Editing an antibody Fv against sirohydrochlorin cobaltochelatase

The starting design was an antibody Fv modelled against sirohydrochlorin cobaltochelatase from Methanocorpusculaceae, whose sequence here may represent one domain of the protein. All structures and outcomes below were predicted by computation, and none rests on a binding measurement.

Target sequence: MINPAGKYYSMTKCRILLIGHGSRSGESAEVLEKTASFMQELSDHPIHHAFLEFTAPSVPEALCALKKTDAEELVVVPMLLAKGTHTEKTIPELLGLPAGEKSGSIRFADGRTVPVRCAEPLGADRRIAEILLQRAEDLSA

Starting design: VH: QVQLQQPGAELVKPGASVKLSCKASGYTSDNAFMNWVKQRPGQGLEWIGNIFPALGNTHYNEKFKNKATLTVDTSSSTAYMQLSSLTSDDSAVYYCANRDRDVYYWGQGTLVTVSA VL: DIVMTQAAPSVPVTPGESVSISCRSSKSLQDSDGVNHLYWFLQRPGQSPQLLIYRASIRFSGVPDRFSGSGSGTAFTLRISRVEAEDVGVYYCLQDLRYPYTFGAGTKLELK

Predicted structure:
């Protein structure tokens, strides 16, 4: 069944993990947390978040909690602009995947082996261009 | 700074198994990986594999996948490597090396001697 | 597997001289951010290895500035200016971009 936003409901219990970099100041953390909240408004799948550095929860902390759920698949989404060290090495390794791999599996606390897939980073997207142009237009007087 | 403590030596018989320990103390990160490295007398370094303590996931060099088994006890901050079916080729120094992001910290190594 | 080649098994040196040690990889160690996943370690006689350089060119804390790393992609160099007696030992490069992690065979720095 496809919802009004063009997504279909899956019979599979999927959980989404949004990963951001984190920051010492906390401002980046607020952006990620708010983005995860917006994603939850748009999705029937539970949305979780984690940070690579500086900010709780860390990726290992979030994964430890996720491994105790009834999830049947895990989708990891980097809130990062482009490919780089984090998408090519850091995140795969923290998920138990070889560097450069986008899919694999994780052993959950109840003994199940659950598939894990990593999405691409944001990259170039018309929606990003629209946001950026709006920021520029906000300065016009 | 993490510090890694390994026993100095193990003397074992051919065909037996040995379980080597590596105890971490001081600051340790959730993101750290414990690596194990072999060095035969007068030879270079060989990477055996690693374990990610937060998840228990392991990766092995294919050469060692039927020789070494990596485990961790997170409550004691101790990583273990079991070597099975020991032969004279397994006589070497075995290091643990903790990688936290970009930094490797090494233990002092355990000398394993396989002797009839 | 990524093969790491240190072509020179040993380099004789007189204290006060400068030397360079080469390491080549069979595949690029550079990621899309331009970071090279290449390390240099020193193993002094009777000791465990110690980290000198990470990301091909960044000195680890406490490493004297006479050690410098350079290179990118598949070719890397460790330079030691004004060698001291304590620099004697075996130098290894390591890649940790791809499993299995692989070391070069080592280059032994020896006093003449």
């Amino acid at each position: 069944m496809i919802n009004p936003a063009g997504k279909y409901y899956s019979m599979t219990k999927c959980r989404i993990l949004l990963i951001g970099h984190g920051s010492r100041s906390g401002e980046s953390a607020e952006v990620l947390e708010k983005t995860a909240s917006f994603m939850q408004e748009l999705s029937d799948h539970p949305i979780h978040h984690a940070f690579l550095e500086f900010t709780a929860p860390s990726v290992p902390e979030a994964l430890c909690a996720l491994k105790k759920t009834d999830a049947e698949e895990l989708v990891v989404v980097p809130m990062l602009l482009a490919k780089g060290t984090h998408t090519e090495k850091t995140i795969p390794e923290l998920l138990g995947l070889p560097a450069g791999e986008k899919s694999g599996s994780i052993r959950f606390a109840d003994g199940r082996t659950v598939p894990v897939r990593c999405a691409e980073p944001l990259g170039a997207d018309r929606r990003i261009a629209e946001i950026l142009l709006q920021r520029a237009e906000d300065l016009s007087a | 700074q993490v510090q890694l403590q390994q026993p100095g030596a193990e003397l074992v018989k051919p065909g037996a198994s040995v379980k080597l320990s590596c105890k971490a103390s001081g600051y340790t990160s959730d993101n750290a990986f414990m690596n194990w490295v072999k060095q035969r007398p007068g030879q270079g370094l060989e990477w055996i594999g690693n374990i990610f303590p937060a998840l228990g996931n392991t990766h092995y060099n294919e050469k060692f996948k039927n020789k070494a088994t990596l485990t961790v006890d997170t409550s004691s901050s101790t990583a273990y490597m079991q070597l099975s079916s020991l032969t004279s080729d397994d006589s070497a120094v075995y290091y643990c090396a903790n990688r936290d992001r970009d930094v490797y910290y090494w233990g002092q190594g355990t000398l394993v001697t396989v002797s009839a | 597997d990524i093969v790491m080649t240190q072509a020179a098994p040993s380099v004789p040196v007189t204290p006060g001289e400068s030397v360079s040690i080469s390491c080549r990889s069979s595949k690029s160690l550079q990621d899309s951010d331009g970071v090279n996943h290449l390390y240099w370690f020193l193993q002094r006689p009777g000791q465990s290895p110690q980290l000198l350089i990470y990301r091909a060119s960044i000195r680890f804390s406490g490493v004297p500035d006479r050690f410098s790393g350079s290179g990118s992609g598949t070719a890397f160099t460790l330079r030691i200016s004004r060698v001291e007696a304590e620099d004697v030992g075996v130098y290894y490069c390591l890649q940790d971009l791809r499993y299995p992690y692989t070391f070069g065979a080592g280059t032994k720095l020896e006093l003449k």

Numbering runs sequentially along each chain and follows no antibody scheme. Binder residues are labelled heavy or light, and residues without either label belong to the target.

The heavy chain lay over a largely nonpolar patch formed by Pro60, Leu63 and Leu94, which it met with heavy Asn31 of CDR-H1 and heavy Phe52, Ala54 and Leu55 of CDR-H2. From CDR-H3, heavy Arg99 and Arg101 formed salt bridges with Glu93 and Glu53, respectively. The light chain covered a more polar stretch. Its CDR-L1 ran along Lys83, Gly84, Thr85 and Glu88, while light Asp96 of CDR-L3 paired with Lys89.

1. Heavy F33M, F52L and L55I together gave a far better predicted binder, which became the working design. In CDR-H1, heavy Phe33 had rested against Glu93, whereas methionine made no lasting contact. In CDR-H2, heavy Leu52 kept the phenylalanine's contact with Leu94 but left Pro60. Heavy Ile55 picked up Pro60 and stayed on Leu63, without the former backbone hydrogen bond to Lys67. Nearby, heavy Asn57 gained a hydrogen bond to the Leu94 backbone, and further off light His37 gained one to Lys89 and light Tyr99 met Glu93, although heavy Arg101 lost its salt bridge. Slimmer side chains may have let the Fv settle more closely, but no one edit could be credited.

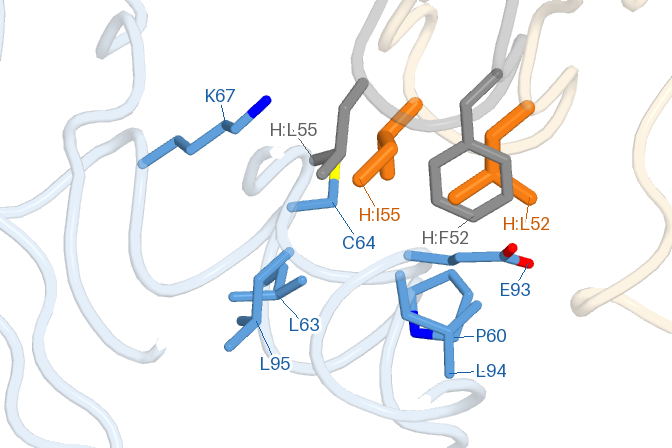
Heavy L55I and F52L near target Pro60, Leu63 and Leu94, with old side chains in gray, new ones in orange and target residues in blue. In every panel, a dashed line is a polar contact in that particular model; the text follows the consensus of the predictions, so the two can differ.

2. Light D33Q was strongly disfavored by the calculation. In CDR-L1, light Asp33 had lain against Gly84 and hydrogen-bonded to the Thr85 backbone; with glutamine, the complex could not be placed reliably. A short carboxylate is well suited to accepting a bond from a backbone amide, so the extra length, the lost charge or both probably mattered.

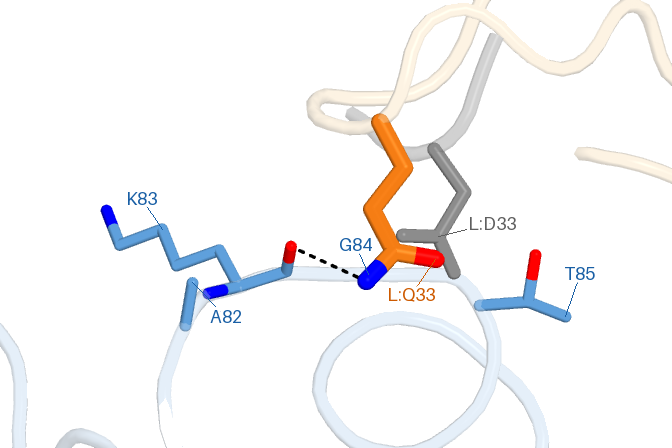
Light D33Q beside target Lys83, Gly84 and Thr85.

3. The mutant with heavy D30S and I55L was inferior by the score. In CDR-H1, heavy Ser30 kept the aspartate's hydrogen bond to Ser58 and contact with Pro60, and removed a negative charge near Glu61. Heavy Leu55 still covered Pro60 and Leu63 and also reached Cys64. These changes looked benign, and the contacts did not explain the decline.

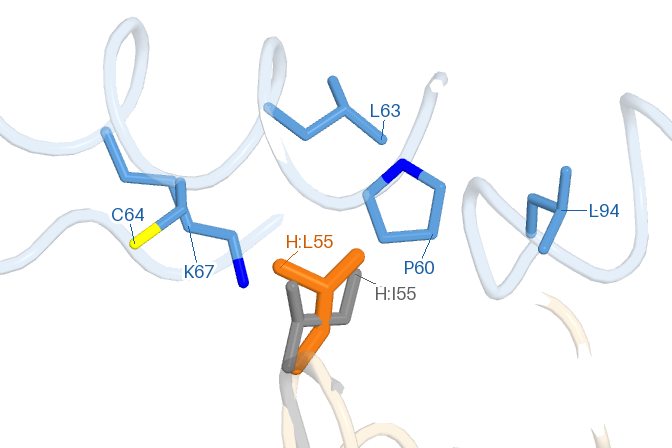
Heavy I55L among target Pro60, Leu63 and Cys64.

4. Combining heavy D30S, N57T and R99S was predicted to impair binding severely. No dependable pose emerged, so only the earlier contacts could be read. Heavy Asp30 had bonded to Ser58, heavy Asn57 to Lys67 and the Leu94 backbone, and heavy Arg99 had paired with Glu93. Serine cannot replace that salt bridge, and threonine has less reach than asparagine. Disturbing polar contacts in all the heavy-chain CDRs at once may have been too much.

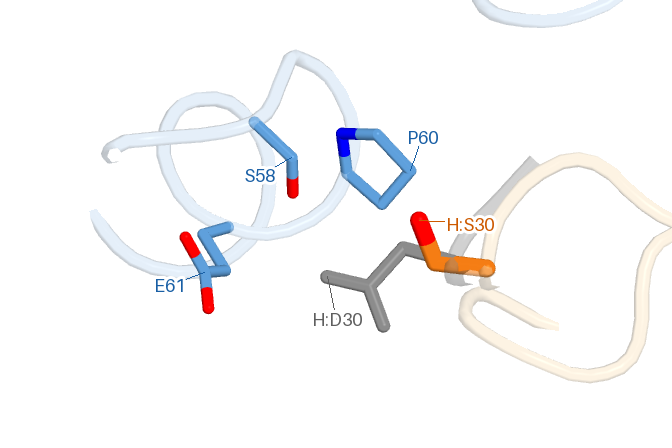
Heavy D30S next to target Ser58, Pro60 and Glu61.

5. Heavy N57Q with light H37D made a much poorer predicted binder. Heavy Asn57 had linked Lys67 and the Leu94 backbone, and light His37 of CDR-L1 had hydrogen-bonded to Lys89. An aspartate might seem a natural partner for that lysine, but it is shorter than histidine and added charge to an already acidic loop. The mutant's placement was too uncertain to show which edit was responsible.

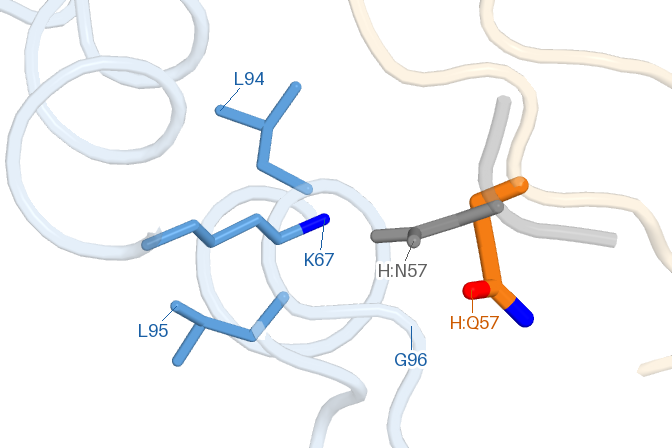
Heavy N57Q close to target Lys67, Leu94 and Gly96.

6. Light D31L was predicted to improve binding and was carried into the working design. In CDR-L1, light Asp31 had hydrogen-bonded to Thr85 but sat near the similarly charged Glu88. Leucine gave up the bond and leaned on Glu88, whose side chain has a nonpolar stem. Thr85 remained well served, since light His37 now bonded to it and light Asp33 packed against it. The gain plausibly came from relieving charge repulsion while neighbors took over the polar role.

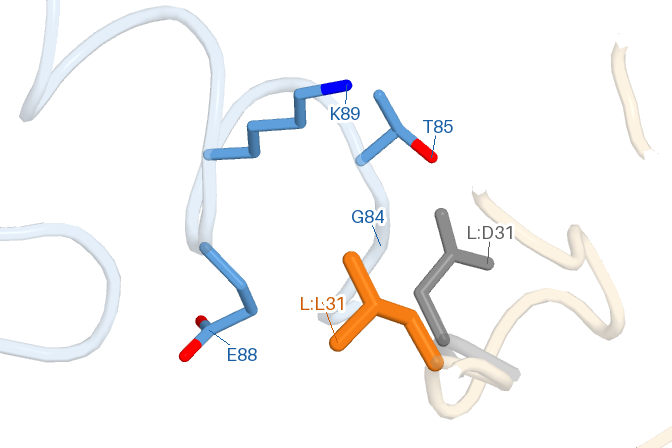
Light D31L near target Thr85, Glu88 and Lys89.

7. The pair heavy N57F and light L97P was far inferior by the score. Heavy Phe57 spread over Leu63, Leu94, Leu95, Gly96 and Ile106, but could not make the asparagine's hydrogen bonds to Lys67 and the Leu94 backbone. In CDR-L3, light Leu97 had only grazed Lys89 and Ala99, and proline grazed Ala99 alone. Elsewhere heavy Asp102 gained a salt bridge to Lys89, while heavy Asn31 lost its bond to the Leu52 backbone. The added packing apparently did not repay the lost hydrogen bonds, though proline may also have strained its loop.

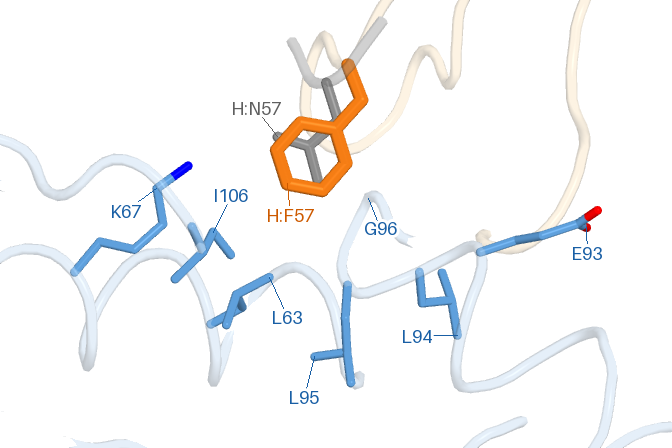
Heavy N57F with target Leu63, Lys67, Leu94, Leu95, Gly96 and Ile106.

8. Heavy I55T and R99Y, together with light D33N, were predicted to be very harmful. The model found no convincing arrangement for this mutant. Threonine put a hydroxyl where heavy Ile55 had covered Pro60 and Cys64, tyrosine removed the charge that paired with Glu93, and asparagine neutralized the light aspartate bonded to Thr85. Since asparagine matches aspartate in length, charge may matter at light 33, but the accompanying edits left that unproven.

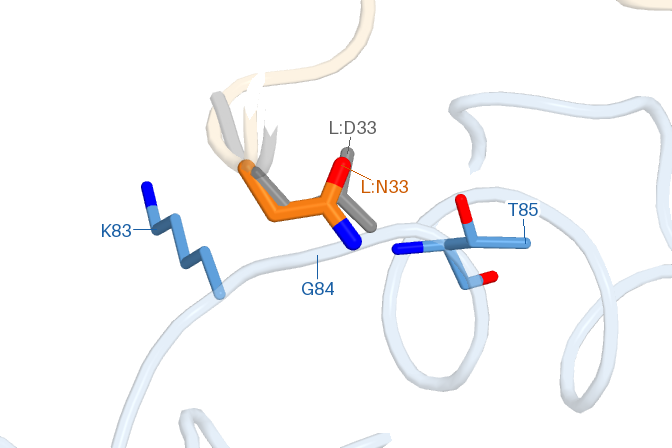
Light D33N, laid onto the earlier design's pose, beside target Lys83, Gly84 and Thr85.

9. Heavy N57Q on its own was disfavored by the calculation. Glutamine kept no steady hold on the target, forfeiting the asparagine's bonds to Lys67 and the Leu94 backbone, and heavy Ile55 slipped off Cys64. Both residues end in an amide, so the extra methylene probably carried that group out of position.

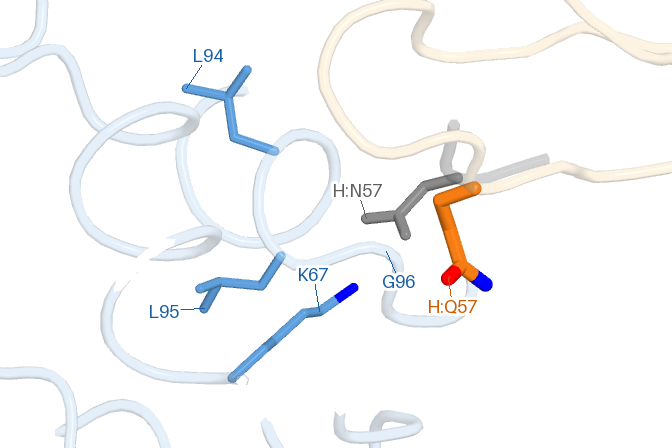
Heavy N57Q facing target Lys67, Leu94, Leu95 and Gly96.

10. Light L97G and Y99M, both in CDR-L3, were predicted to impair binding greatly. Local changes were small: glycine skimmed the target as lightly as leucine had, and methionine kept the tyrosine's contact with Glu93 while adding Pro98. In CDR-L1, however, light Leu31 left Glu88 and light His37 lost its bonds to Thr85 and Lys89. New contacts from light Asp33 and Arg55 evidently did not compensate. A more flexible, less bulky CDR-L3 may have supported the neighboring loop poorly.

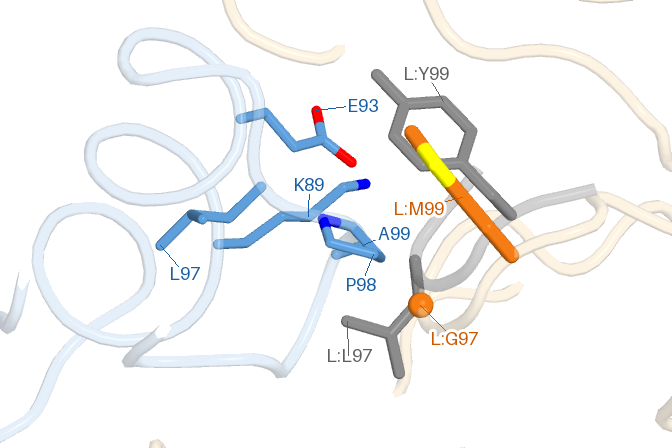
Light Y99M and L97G near target Lys89, Glu93, Pro98 and Ala99.

11. With light S32H and D96S, the mutant was a far poorer predicted binder. Light Ser32 had hydrogen-bonded to the Lys83 backbone, and light Asp96 had held Lys89 through a salt bridge and a backbone hydrogen bond. No trustworthy pose was obtained. Histidine may have crowded a space suited to serine, and losing the acidic partner of Lys89 could have been equally costly.

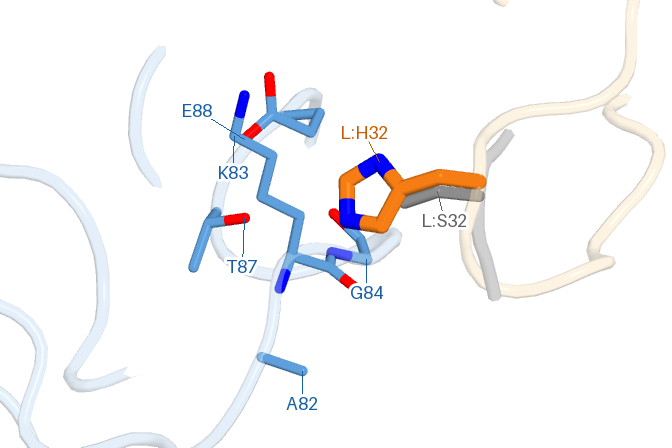
Light S32H, superimposed on the earlier design's pose, by target Lys83, Gly84 and Glu88.

12. Heavy N31Y with light R98F was superior by the score, and both edits entered the working design. Heavy Asn31 had bonded to the Leu52 backbone and touched Leu94. Tyrosine hydrogen-bonded to the backbones of Phe51, Leu52 and Val59 and packed against Leu52, Ser58, Val59, Pro60 and Leu94. A ring tipped with a hydroxyl suits such a mix of nonpolar surface and exposed backbone. In CDR-L3, light Arg98 had only brushed Ala99 and Gly100, and phenylalanine made no consistent contact. Heavy Arg101 gained a bond to the Leu52 backbone, while heavy Asn57 lost its bond to Lys67. The tyrosine seemed the likelier cause, although the edits were not tested separately.

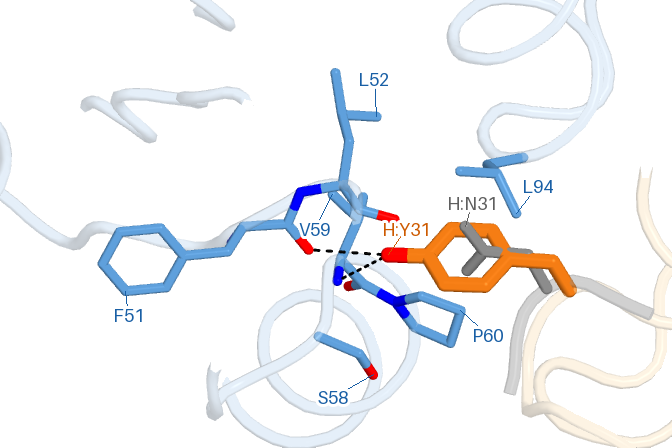
Heavy N31Y amid target Phe51, Leu52, Ser58, Val59, Pro60 and Leu94.

13. Light Y39F was predicted to be harmless but brought no clear gain, so it was not kept. Light Tyr39 of CDR-L1 had made only glancing contact with Lys89, and phenylalanine made none that persisted. The hydroxyl appeared to contribute little.

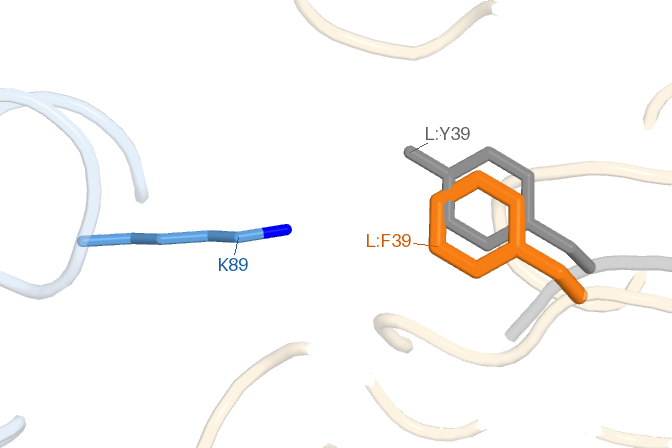
Light Y39F near target Lys89.

14. Heavy A54F scored about level with the working design, which retained alanine. Heavy Ala54 had touched Pro60; the ring extended this to Glu61 and Cys64, and heavy Asn57 regained its bond to Lys67. The position evidently had room for bulk, but the extra contact brought no predicted benefit.

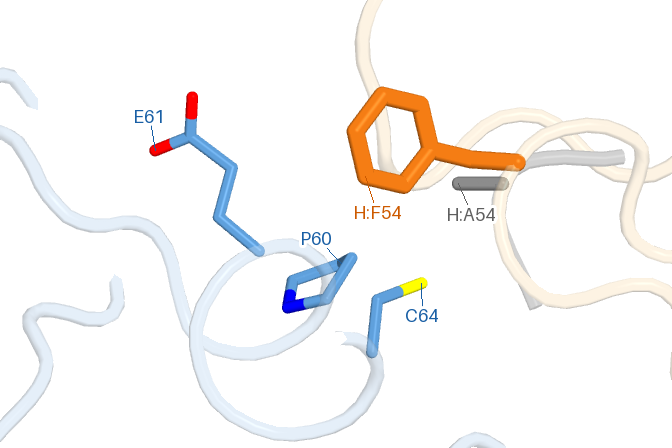
Heavy A54F against target Pro60, Glu61 and Cys64.

15. Heavy Y31S, L52Y and N57L were heavily disfavored by the calculation. Heavy Ser31 lost the tyrosine's backbone bonds and scarcely reached Leu52, Pro60 or Leu94. Heavy Tyr52 stayed on Leu94 and added a hydrogen bond to Glu93, while heavy Leu57 traded the bond to the Leu94 backbone for contact with Gly96. Heavy Arg101 also let go of the Leu52 backbone. The new contacts probably could not offset so much lost backbone bonding and the space vacated by the ring.

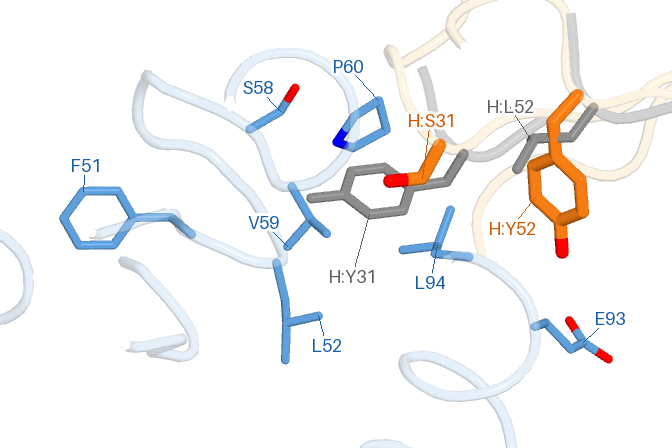
Heavy Y31S and L52Y with target Leu52, Val59, Pro60, Glu93 and Leu94.

16. Heavy Y31R with light H37K was a poorer predicted binder. Heavy Arg31 formed a salt bridge with Glu53, as did heavy Arg101, but of the tyrosine's contacts it kept only Leu94. Light Lys37 lost the histidine's hydrogen bonds to Thr85 and Lys89 and merely lay against the positively charged Lys89, whose salt bridge with light Asp96 disappeared. New charge pairs at Glu53 seemed insufficient to cover these losses.

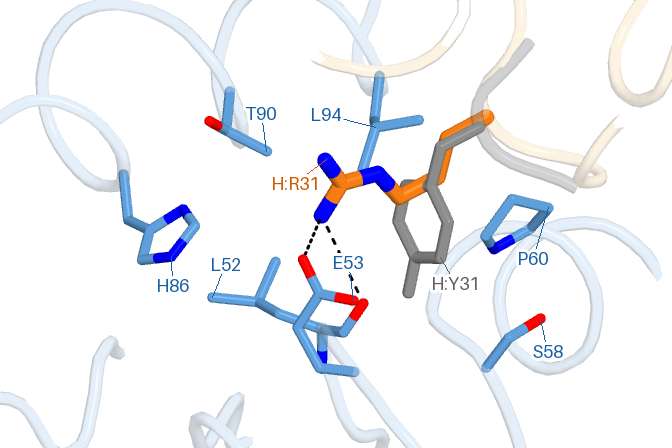
Heavy Y31R near target Leu52, Glu53, Pro60 and Leu94.

17. Heavy A54G and R99T with light V35P were predicted to be severely harmful. The complex could not be modelled with confidence. Glycine removed the methyl that had touched Pro60, threonine removed the charge paired with Glu93, and proline may have distorted CDR-L1, where light Val35 had just brushed Thr85. Every mutant lacking heavy Arg99 had fared this way, which pointed to the salt bridge, although each carried other edits too.

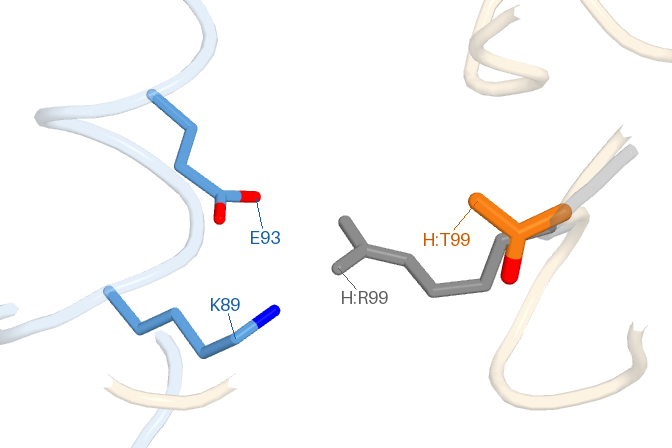
Heavy R99T beside target Lys89 and Glu93.

The best design overall was mutant 12, carrying heavy N31Y, F33M, F52L and L55I and light D31L and R98F. It was a far better predicted binder than the starting design, and its interface was modelled with confidence.

Final design: VH: QVQLQQPGAELVKPGASVKLSCKASGYTSDYAMMNWVKQRPGQGLEWIGNILPAIGNTHYNEKFKNKATLTVDTSSSTAYMQLSSLTSDDSAVYYCANRDRDVYYWGQGTLVTVSA VL: DIVMTQAAPSVPVTPGESVSISCRSSKSLQLSDGVNHLYWFLQRPGQSPQLLIYRASIRFSGVPDRFSGSGSGTAFTLRISRVEAEDVGVYYCLQDLFYPYTFGAGTKLELK

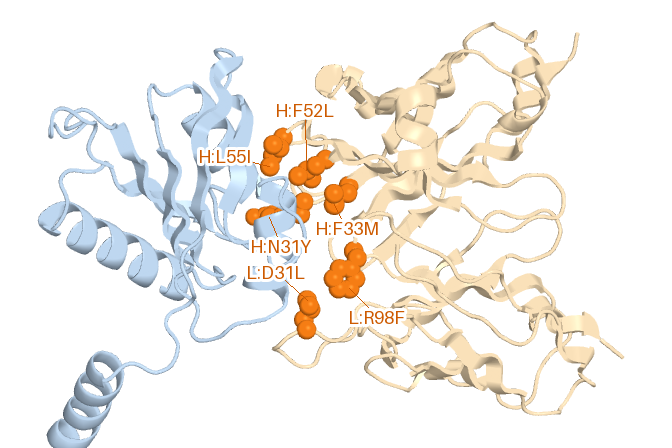
The whole final complex, with the target in pale blue, the binder in pale orange and side chains that differ from the start as orange spheres.

Against this target, the predictions favored a heavy chain that both covered the Pro60 and Leu94 patch and bonded to the backbone around it. That meant tyrosine at heavy 31, aliphatic side chains at heavy 52 and 55, and the short amide of asparagine at heavy 57. On the polar side, they favored light Asp33 at Gly84 and Thr85, light His37 between Thr85 and Lys89, and leucine in place of the acid at light 31, beside Glu88. They also favored keeping a small serine at light 32 and the salt bridges from heavy Arg99 to Glu93 and light Asp96 to Lys89, though this evidence came only from combined edits.

The clearest changes to avoid were swaps to the longer glutamine at light 33 and heavy 57. Mutants that put glycine or proline into the CDRs also fared badly, always alongside other edits. Extra bulk at heavy 54 and removal of the hydroxyl at light 39 made little difference. In general, the predictions favored preserving hydrogen bonds to the target's backbone over trading them for more packing or new charge pairs.